Q: The target is a glyoxalase-like domain-containing protein from Actinomycetota, possibly a single domain: MTISIYATSFDAADAATLAAFWAAALGRDMNPGATPESASLPATDVDQPILFHGVPEAKTVKNRLHLDLITKDFDIDLARLLSLGATKLASFPAWTTLADPEGNEFDLIRG

The starting minibinder is: SLAEERAREAVRFSIEIKNAYRSGDFTGLREAYRETGFKRLLIKMLEEMVEAMPESDERKAAFQALLDELRAEHGASGDDQ

Predicted complex (target, then binder):
Amino acid sequence: MTISIYATSFDAADAATLAAFWAAALGRDMNPGATPESASLPATDVDQPILFHGVPEAKTVKNRLHLDLITKDFDIDLARLLSLGATKLASFPAWTTLADPEGNEFDLIRG
Amino acid sequence: SLAEERAREAVRFSIEIKNAYRSGDFTGLREAYRETGFKRLLIKMLEEMVEAMPESDERKAAFQALLDELRAEHGASGDDQ
């Protein structure tokens, strides 16, 4: 079997704006030519690409898939994510659940 | 080093606490406690978790019960006493 995970893809109301959030959050570059319909973060040595595709449908229920991010600088990175436009949904000593600017849930885990 | 080992265990504990919170299944936390040389750290992290949980959180009672059990086991073992 040769199946592998190539990338994570987001459906978005505005692909370029959402990609800019994730690029800043992860300290990663964006590919040039981002539009509301299409944007991407190229792969790095350790992370696969992240792709963003504009769709007309709004998010209506919680996602059944989410990213788990880990950091050794938890308090600093949490504050930074909030300043970038993330929303805090629930916070515990070992992790905080956040939403990105389009409401996609993710966890920041204290490393 | 001991510091590096402690840091790796803290990450393991964070993940196990999150898993238990989300699933209600405490098996991973119990196994982590049994296996770790950093039992006091895990107990401290559980104390912090329980203190941070709102009273309305349906998982709080289960975390408190585990914490009480592990505190009793740790004190009886004499590892840090």

A: All structures and outcomes here are computed, not measured.

Q: The first mutant changes the binder's first helix: V to T at position 11 and K to L at position 18. V11 touches the target's I70 and G111; K18 salt-bridges D68 and D107 and lies against W95, D107 and I109. Is it predicted to bind less well than the start?

A: No, better binding is predicted, making this the current lead. T11 keeps only G111. L18 rests on the target's W95 and I109, which plausibly suit a hydrophobic neighbor. The binder's R22, already paired with D107, now also salt-bridges D68, hydrogen-bonds to H66 and escapes the like-charged K62. Neither substitution is tested alone.

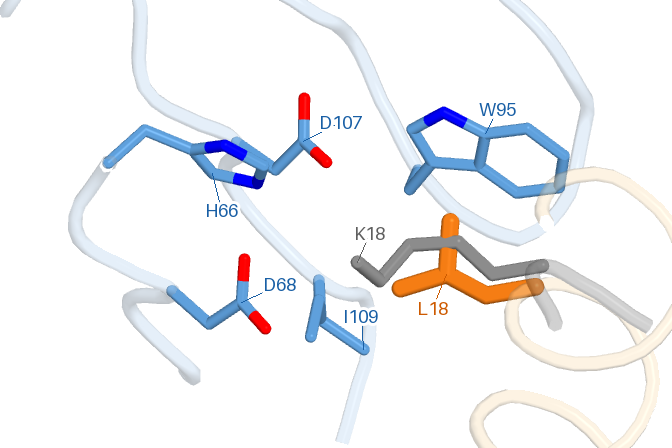
K to L at position 18 near target D68, W95, D107 and I109, with old side chains gray, new ones orange and target residues blue. In every panel, a dashed line is a polar contact in that particular model; only those that persist from model to model count as bonds in the text.

Q: Judge L to F at position 18, Y to I at position 21 and D to E at position 57. L18 touches the target's W95 and I109, Y21 meets F92 and W95, and D57 grazes F92. Does predicted binding drop?

A: Yes, predicted binding drops sharply, with no reliable placement. Reshaping both residues against W95 may spoil the fit.

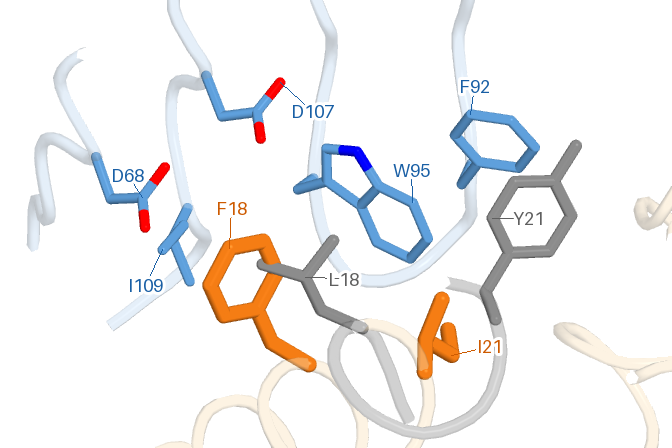
L to F at position 18 and Y to I at position 21, near target F92, W95 and I109.

Q: Say we put in S to N at position 14, M to N at position 49 and E to P at position 58. S14 hydrogen-bonds to the target's R110 backbone, M49 in the third helix touches F92 and W95, and E58 has no lasting contact. Gain, loss or no real change?

A: A predicted gain, so all three carry into the current lead. N14 keeps the R110 bond and touches the target's A94, as does the binder's I17. N49 meets P93 and hydrogen-bonds to the A94 backbone, while P58 makes no lasting contact. Short amides may suit this loop's accessible backbone, though the credit cannot be divided.

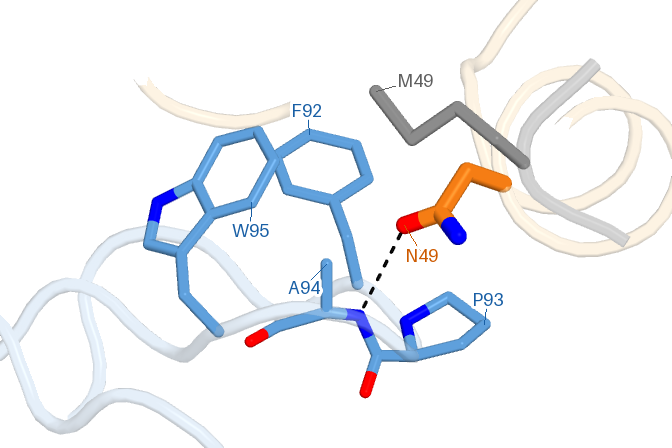
M to N at position 49, beside target F92, P93, A94 and W95.

Q: Do N to D at position 14, L to R at position 18 and D to E at position 57 improve predicted binding? N14 contacts the target's A94 and R110, L18 meets W95 and I109, and D57 brushes F92.

A: No, predicted binding is far worse, and the pose is uncertain. Aspartate lacks asparagine's hydrogen-bond donor, and arginine brings charge to a hydrophobic contact; either could hurt.

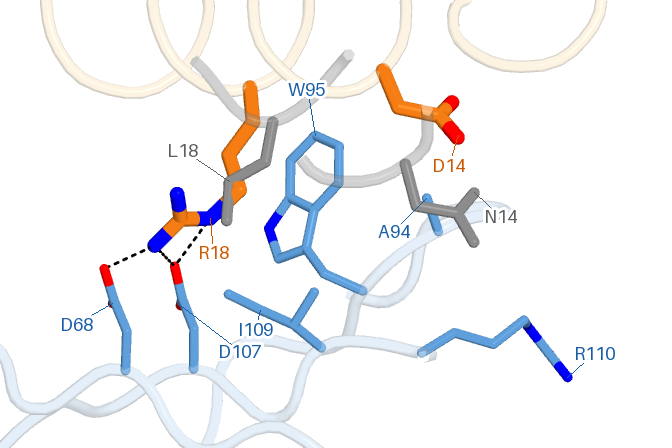
N to D at position 14 and L to R at position 18, near target A94, W95, I109 and R110.

Q: Is the mutant with Y to L at position 21, N to M at position 49 and M to V at position 53 expected to bind less well than the current lead? Y21 touches the target's F92 and W95, N49 holds P93 and A94, and M53 meets F92.

A: Yes, much weaker binding is predicted, without a dependable pose. Methionine at 49 is tolerated in earlier designs, so smaller side chains at 21 and 53 may contribute by leaving F92 poorly covered.

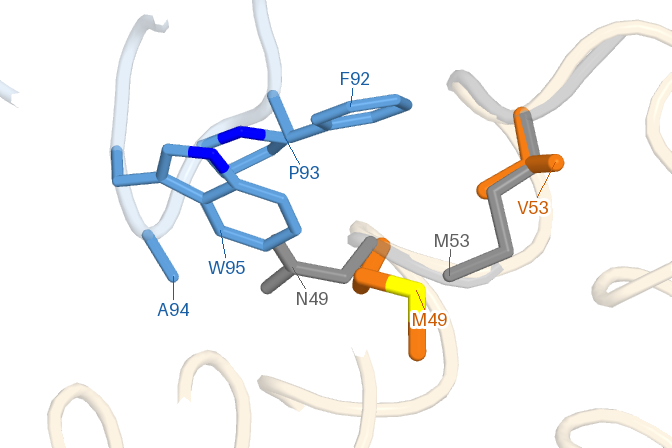
N to M at position 49 and M to V at position 53, laid onto the earlier pose near target F92, P93 and A94.

Q: Judge N to Y at position 14 with A to W at position 52. N14 contacts the target's A94 and R110, and A52 sits against P93. Does modelled binding drop?

A: Yes, steeply in the prediction, which finds no convincing arrangement. Large rings may not fit where these small residues approach the target.

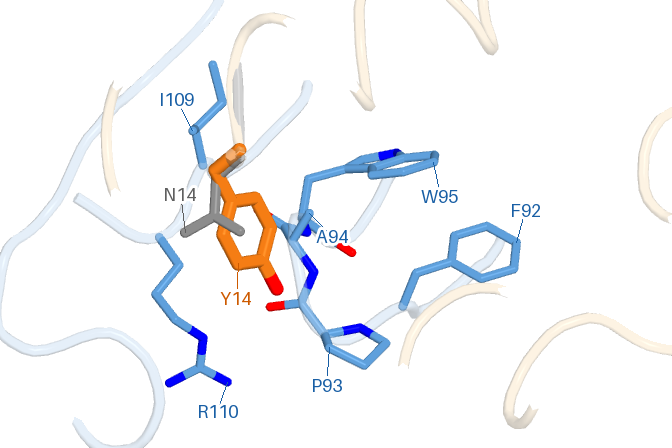
N to Y at position 14, laid onto the earlier pose near target A94 and R110.

Q: Say we introduce E to L at position 48, A to V at position 52 and D to E at position 57. E48 skims the target's P93, A52 rests on it, and D57 grazes F92. Gain, loss or no real change?

A: A large predicted loss, with placement unresolved. Since the other two positions hardly touch the target, branched valine crowding P93 is a plausible cause.

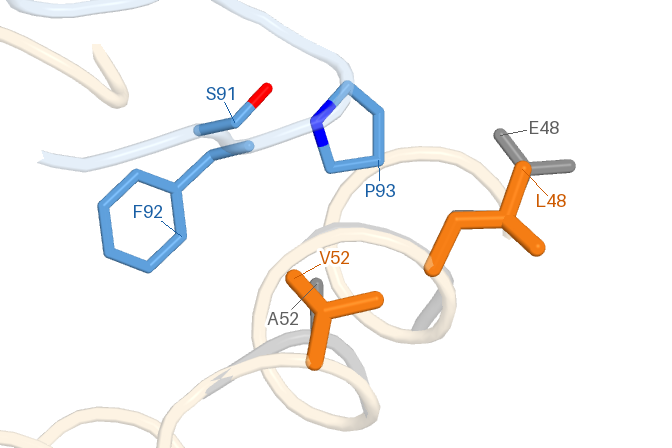
E to L at position 48 and A to V at position 52, near target F92 and P93.

Q: Does A to V at position 52 with M to K at position 53 improve predicted binding? A52 touches the target's P93, and M53 its F92.

A: No, modelled binding falls greatly, and no pose is trustworthy. Valine may again crowd the loop, while lysine puts a charge beside an aromatic ring that methionine suits.

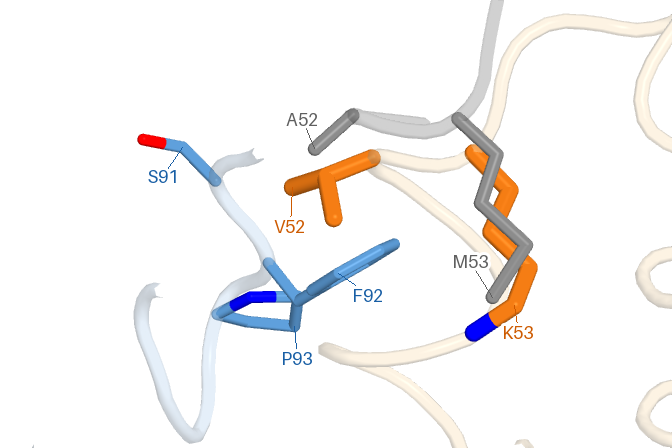
A to V at position 52 and M to K at position 53, near target F92 and P93.

Q: Is the mutant with R to H at position 22 and D to W at position 57 predicted to bind less well? R22 bonds to the target's H66, D68 and D107; D57 brushes F92.

A: Yes, far weaker binding is predicted. H22 keeps just a hydrogen bond to D107, which the binder's L18 now touches too, and W57 finds no stable partner. Shorter and mostly neutral, histidine probably cannot replace two salt bridges.

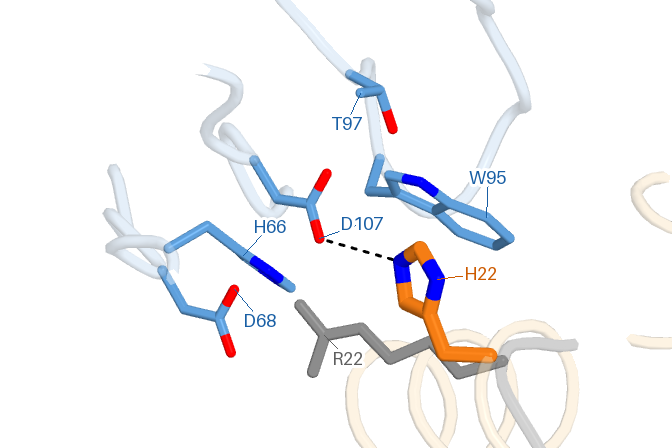
R to H at position 22, near target H66, D68 and D107.

Q: Judge I to V at position 15 with R to L at position 22. I15 grazes the target's I70 and I109, and R22 engages H66, D68 and D107. Does computed binding drop?

A: Yes, computed binding drops heavily. V15 settles against I109, but L22 holds no lasting contact, likely leaving the acidic pair without a positive partner.

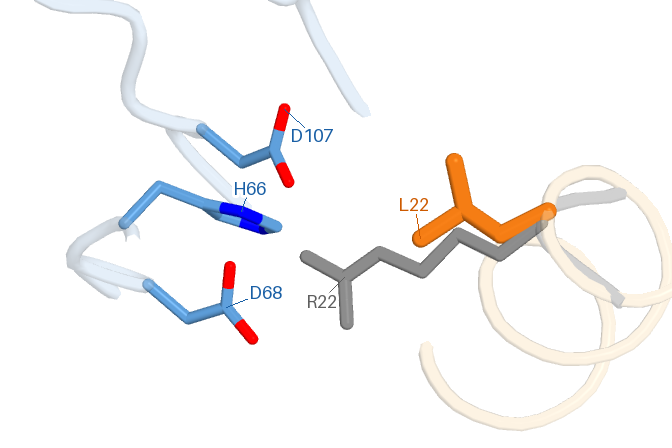
R to L at position 22, near target H66, D68 and D107.

Q: Say we make I to F at position 17, L to V at position 18 and Y to F at position 21. I17 touches the target's A94, L18 its W95 and I109, and Y21 its F92 and W95. Gain, loss or no real change?

A: A large modelled loss. F17 adds W95, F21 keeps both partners and the binder's N49 adds contact with A94, but V18 loses I109. Valine may be too short, though the contacts hardly explain so big a fall.

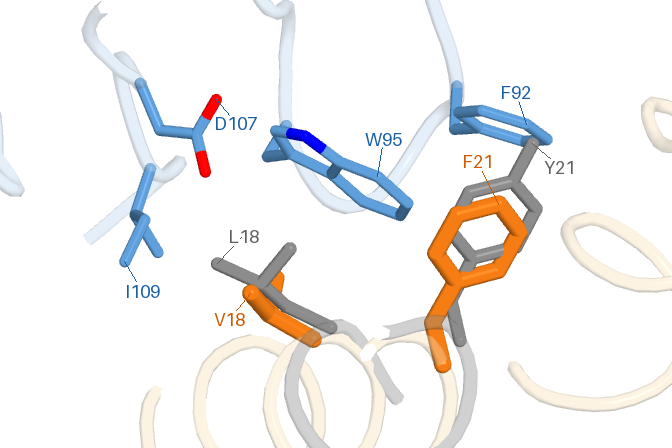
L to V at position 18 and Y to F at position 21, near target F92, W95 and I109.

Q: Do I to L at position 17, N to W at position 49 and A to F at position 52 improve modelled binding? I17 meets the target's A94, N49 holds P93 and A94, and A52 touches P93.

A: No, binding is expected to be much worse, with no credible pose. Two bulky rings probably overfill the space around P93.

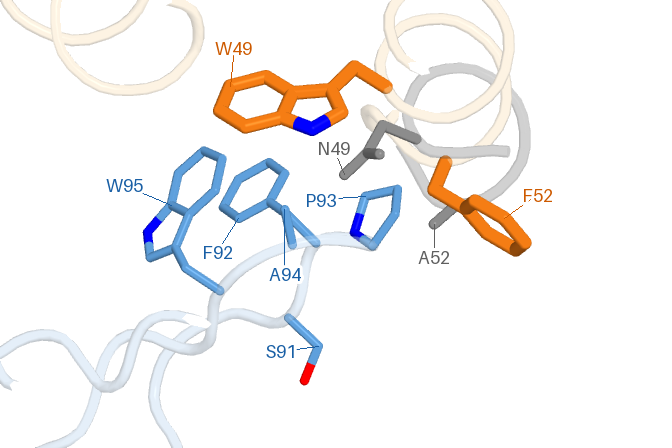
N to W at position 49 and A to F at position 52, near target P93 and A94.

Q: Is the mutant with N to D at position 14 and R to N at position 22 expected to bind less well? N14 contacts the target's A94 and R110, and R22 its H66, D68 and D107.

A: Yes, far weaker binding is predicted, and the binder cannot be placed reliably. Both substitutions threaten polar anchors and make the binder more negative, plausibly unwelcome near two aspartates.

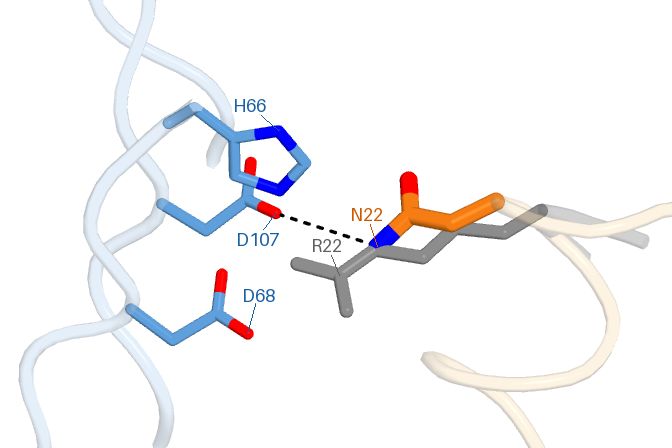
R to N at position 22, near target H66, D68 and D107.

Q: Judge Y to H at position 21 with E to L at position 48. Y21 lies against the target's F92 and W95, and E48 skims P93. Does predicted binding drop?

A: Yes, predicted binding plunges, leaving the pose in doubt. Histidine's smaller, more polar ring may cover the aromatic pair poorly, although L48 could contribute.

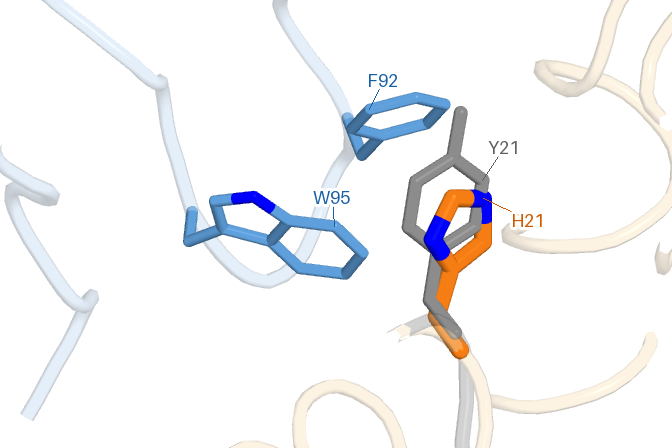
Y to H at position 21, beside target F92 and W95.

Q: Say we combine R to H at position 22 with A to S at position 52. R22 engages the target's H66, D68 and D107, and A52 touches P93. Gain, loss or no real change?

A: A large computed loss. S52 retains P93 and the binder's L18 gains D107, but H22 again keeps only a hydrogen bond to D107. The missing salt bridges are the likeliest reason.

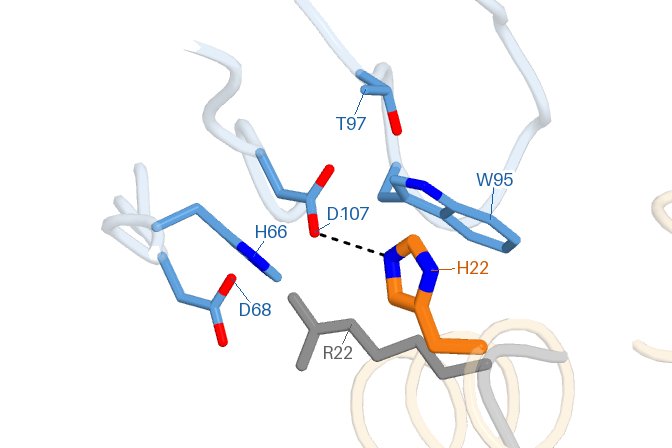
R to H at position 22, beside target H66, D68 and D107.

Q: Do Y to F at position 21, N to L at position 49 and M to E at position 53 improve predicted binding? Y21 meets the target's F92 and W95, N49 holds P93 and A94, and M53 touches F92.

A: No, predicted binding is far worse. F21 keeps its partners, but L49 trades P93 and the A94 hydrogen bond for F92 and W95, E53 only grazes F92, and the binder's I17 shifts from A94 to W95. A looser grip on the loop may be responsible.

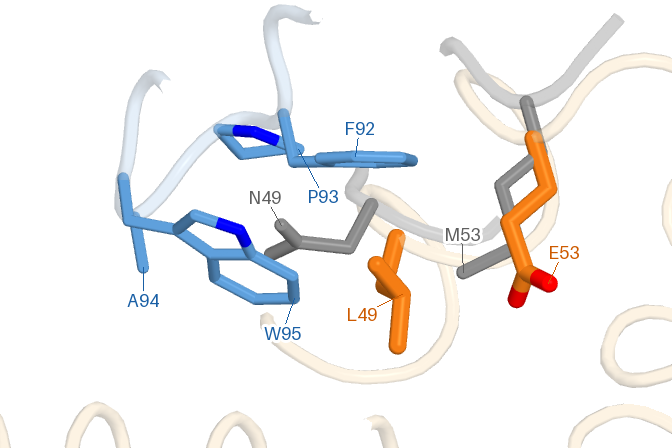
N to L at position 49 and M to E at position 53, near target F92, P93, A94 and W95.

Q: Which design is best overall?

A: The third mutant, carrying T11, N14, L18, N49 and P58, has a confidently modelled interface and is predicted to bind far better than the start: SLAEERAREATRFNIEILNAYRSGDFTGLREAYRETGFKRLLIKMLEENVEAMPESDPRKAAFQALLDELRAEHGASGDDQ

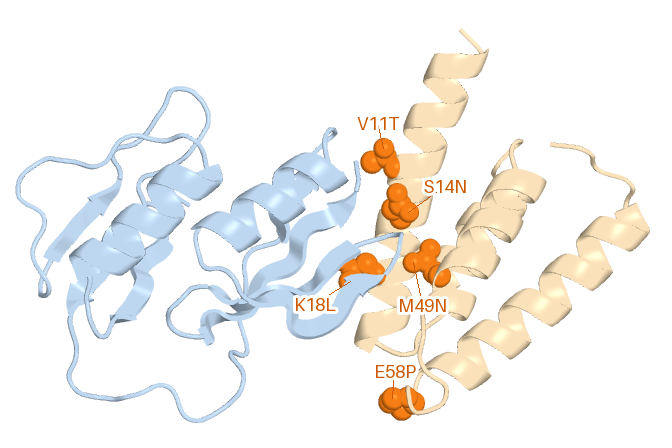
The final complex, with the target pale blue, the binder pale orange and side chains differing from the start as orange spheres.

Q: What does this target want from a binder?

A: The predictions favor arginine at binder position 22 for the target's D68, D107 and H66, and asparagines at 14 and 49 for the R110 and A94 backbones. They favor hydrophobic cover from L18 on W95 and I109, Y21 on F92 and W95, M53 on F92 and I17 on A94, with a small alanine at 52 against P93.

They disfavor losing the charge at 22, adding bulk at 14, 49 or 52, placing charge at 14, 18 or 53, and replacing Y21. Because substitutions always come in groups, each single-position preference remains an inference.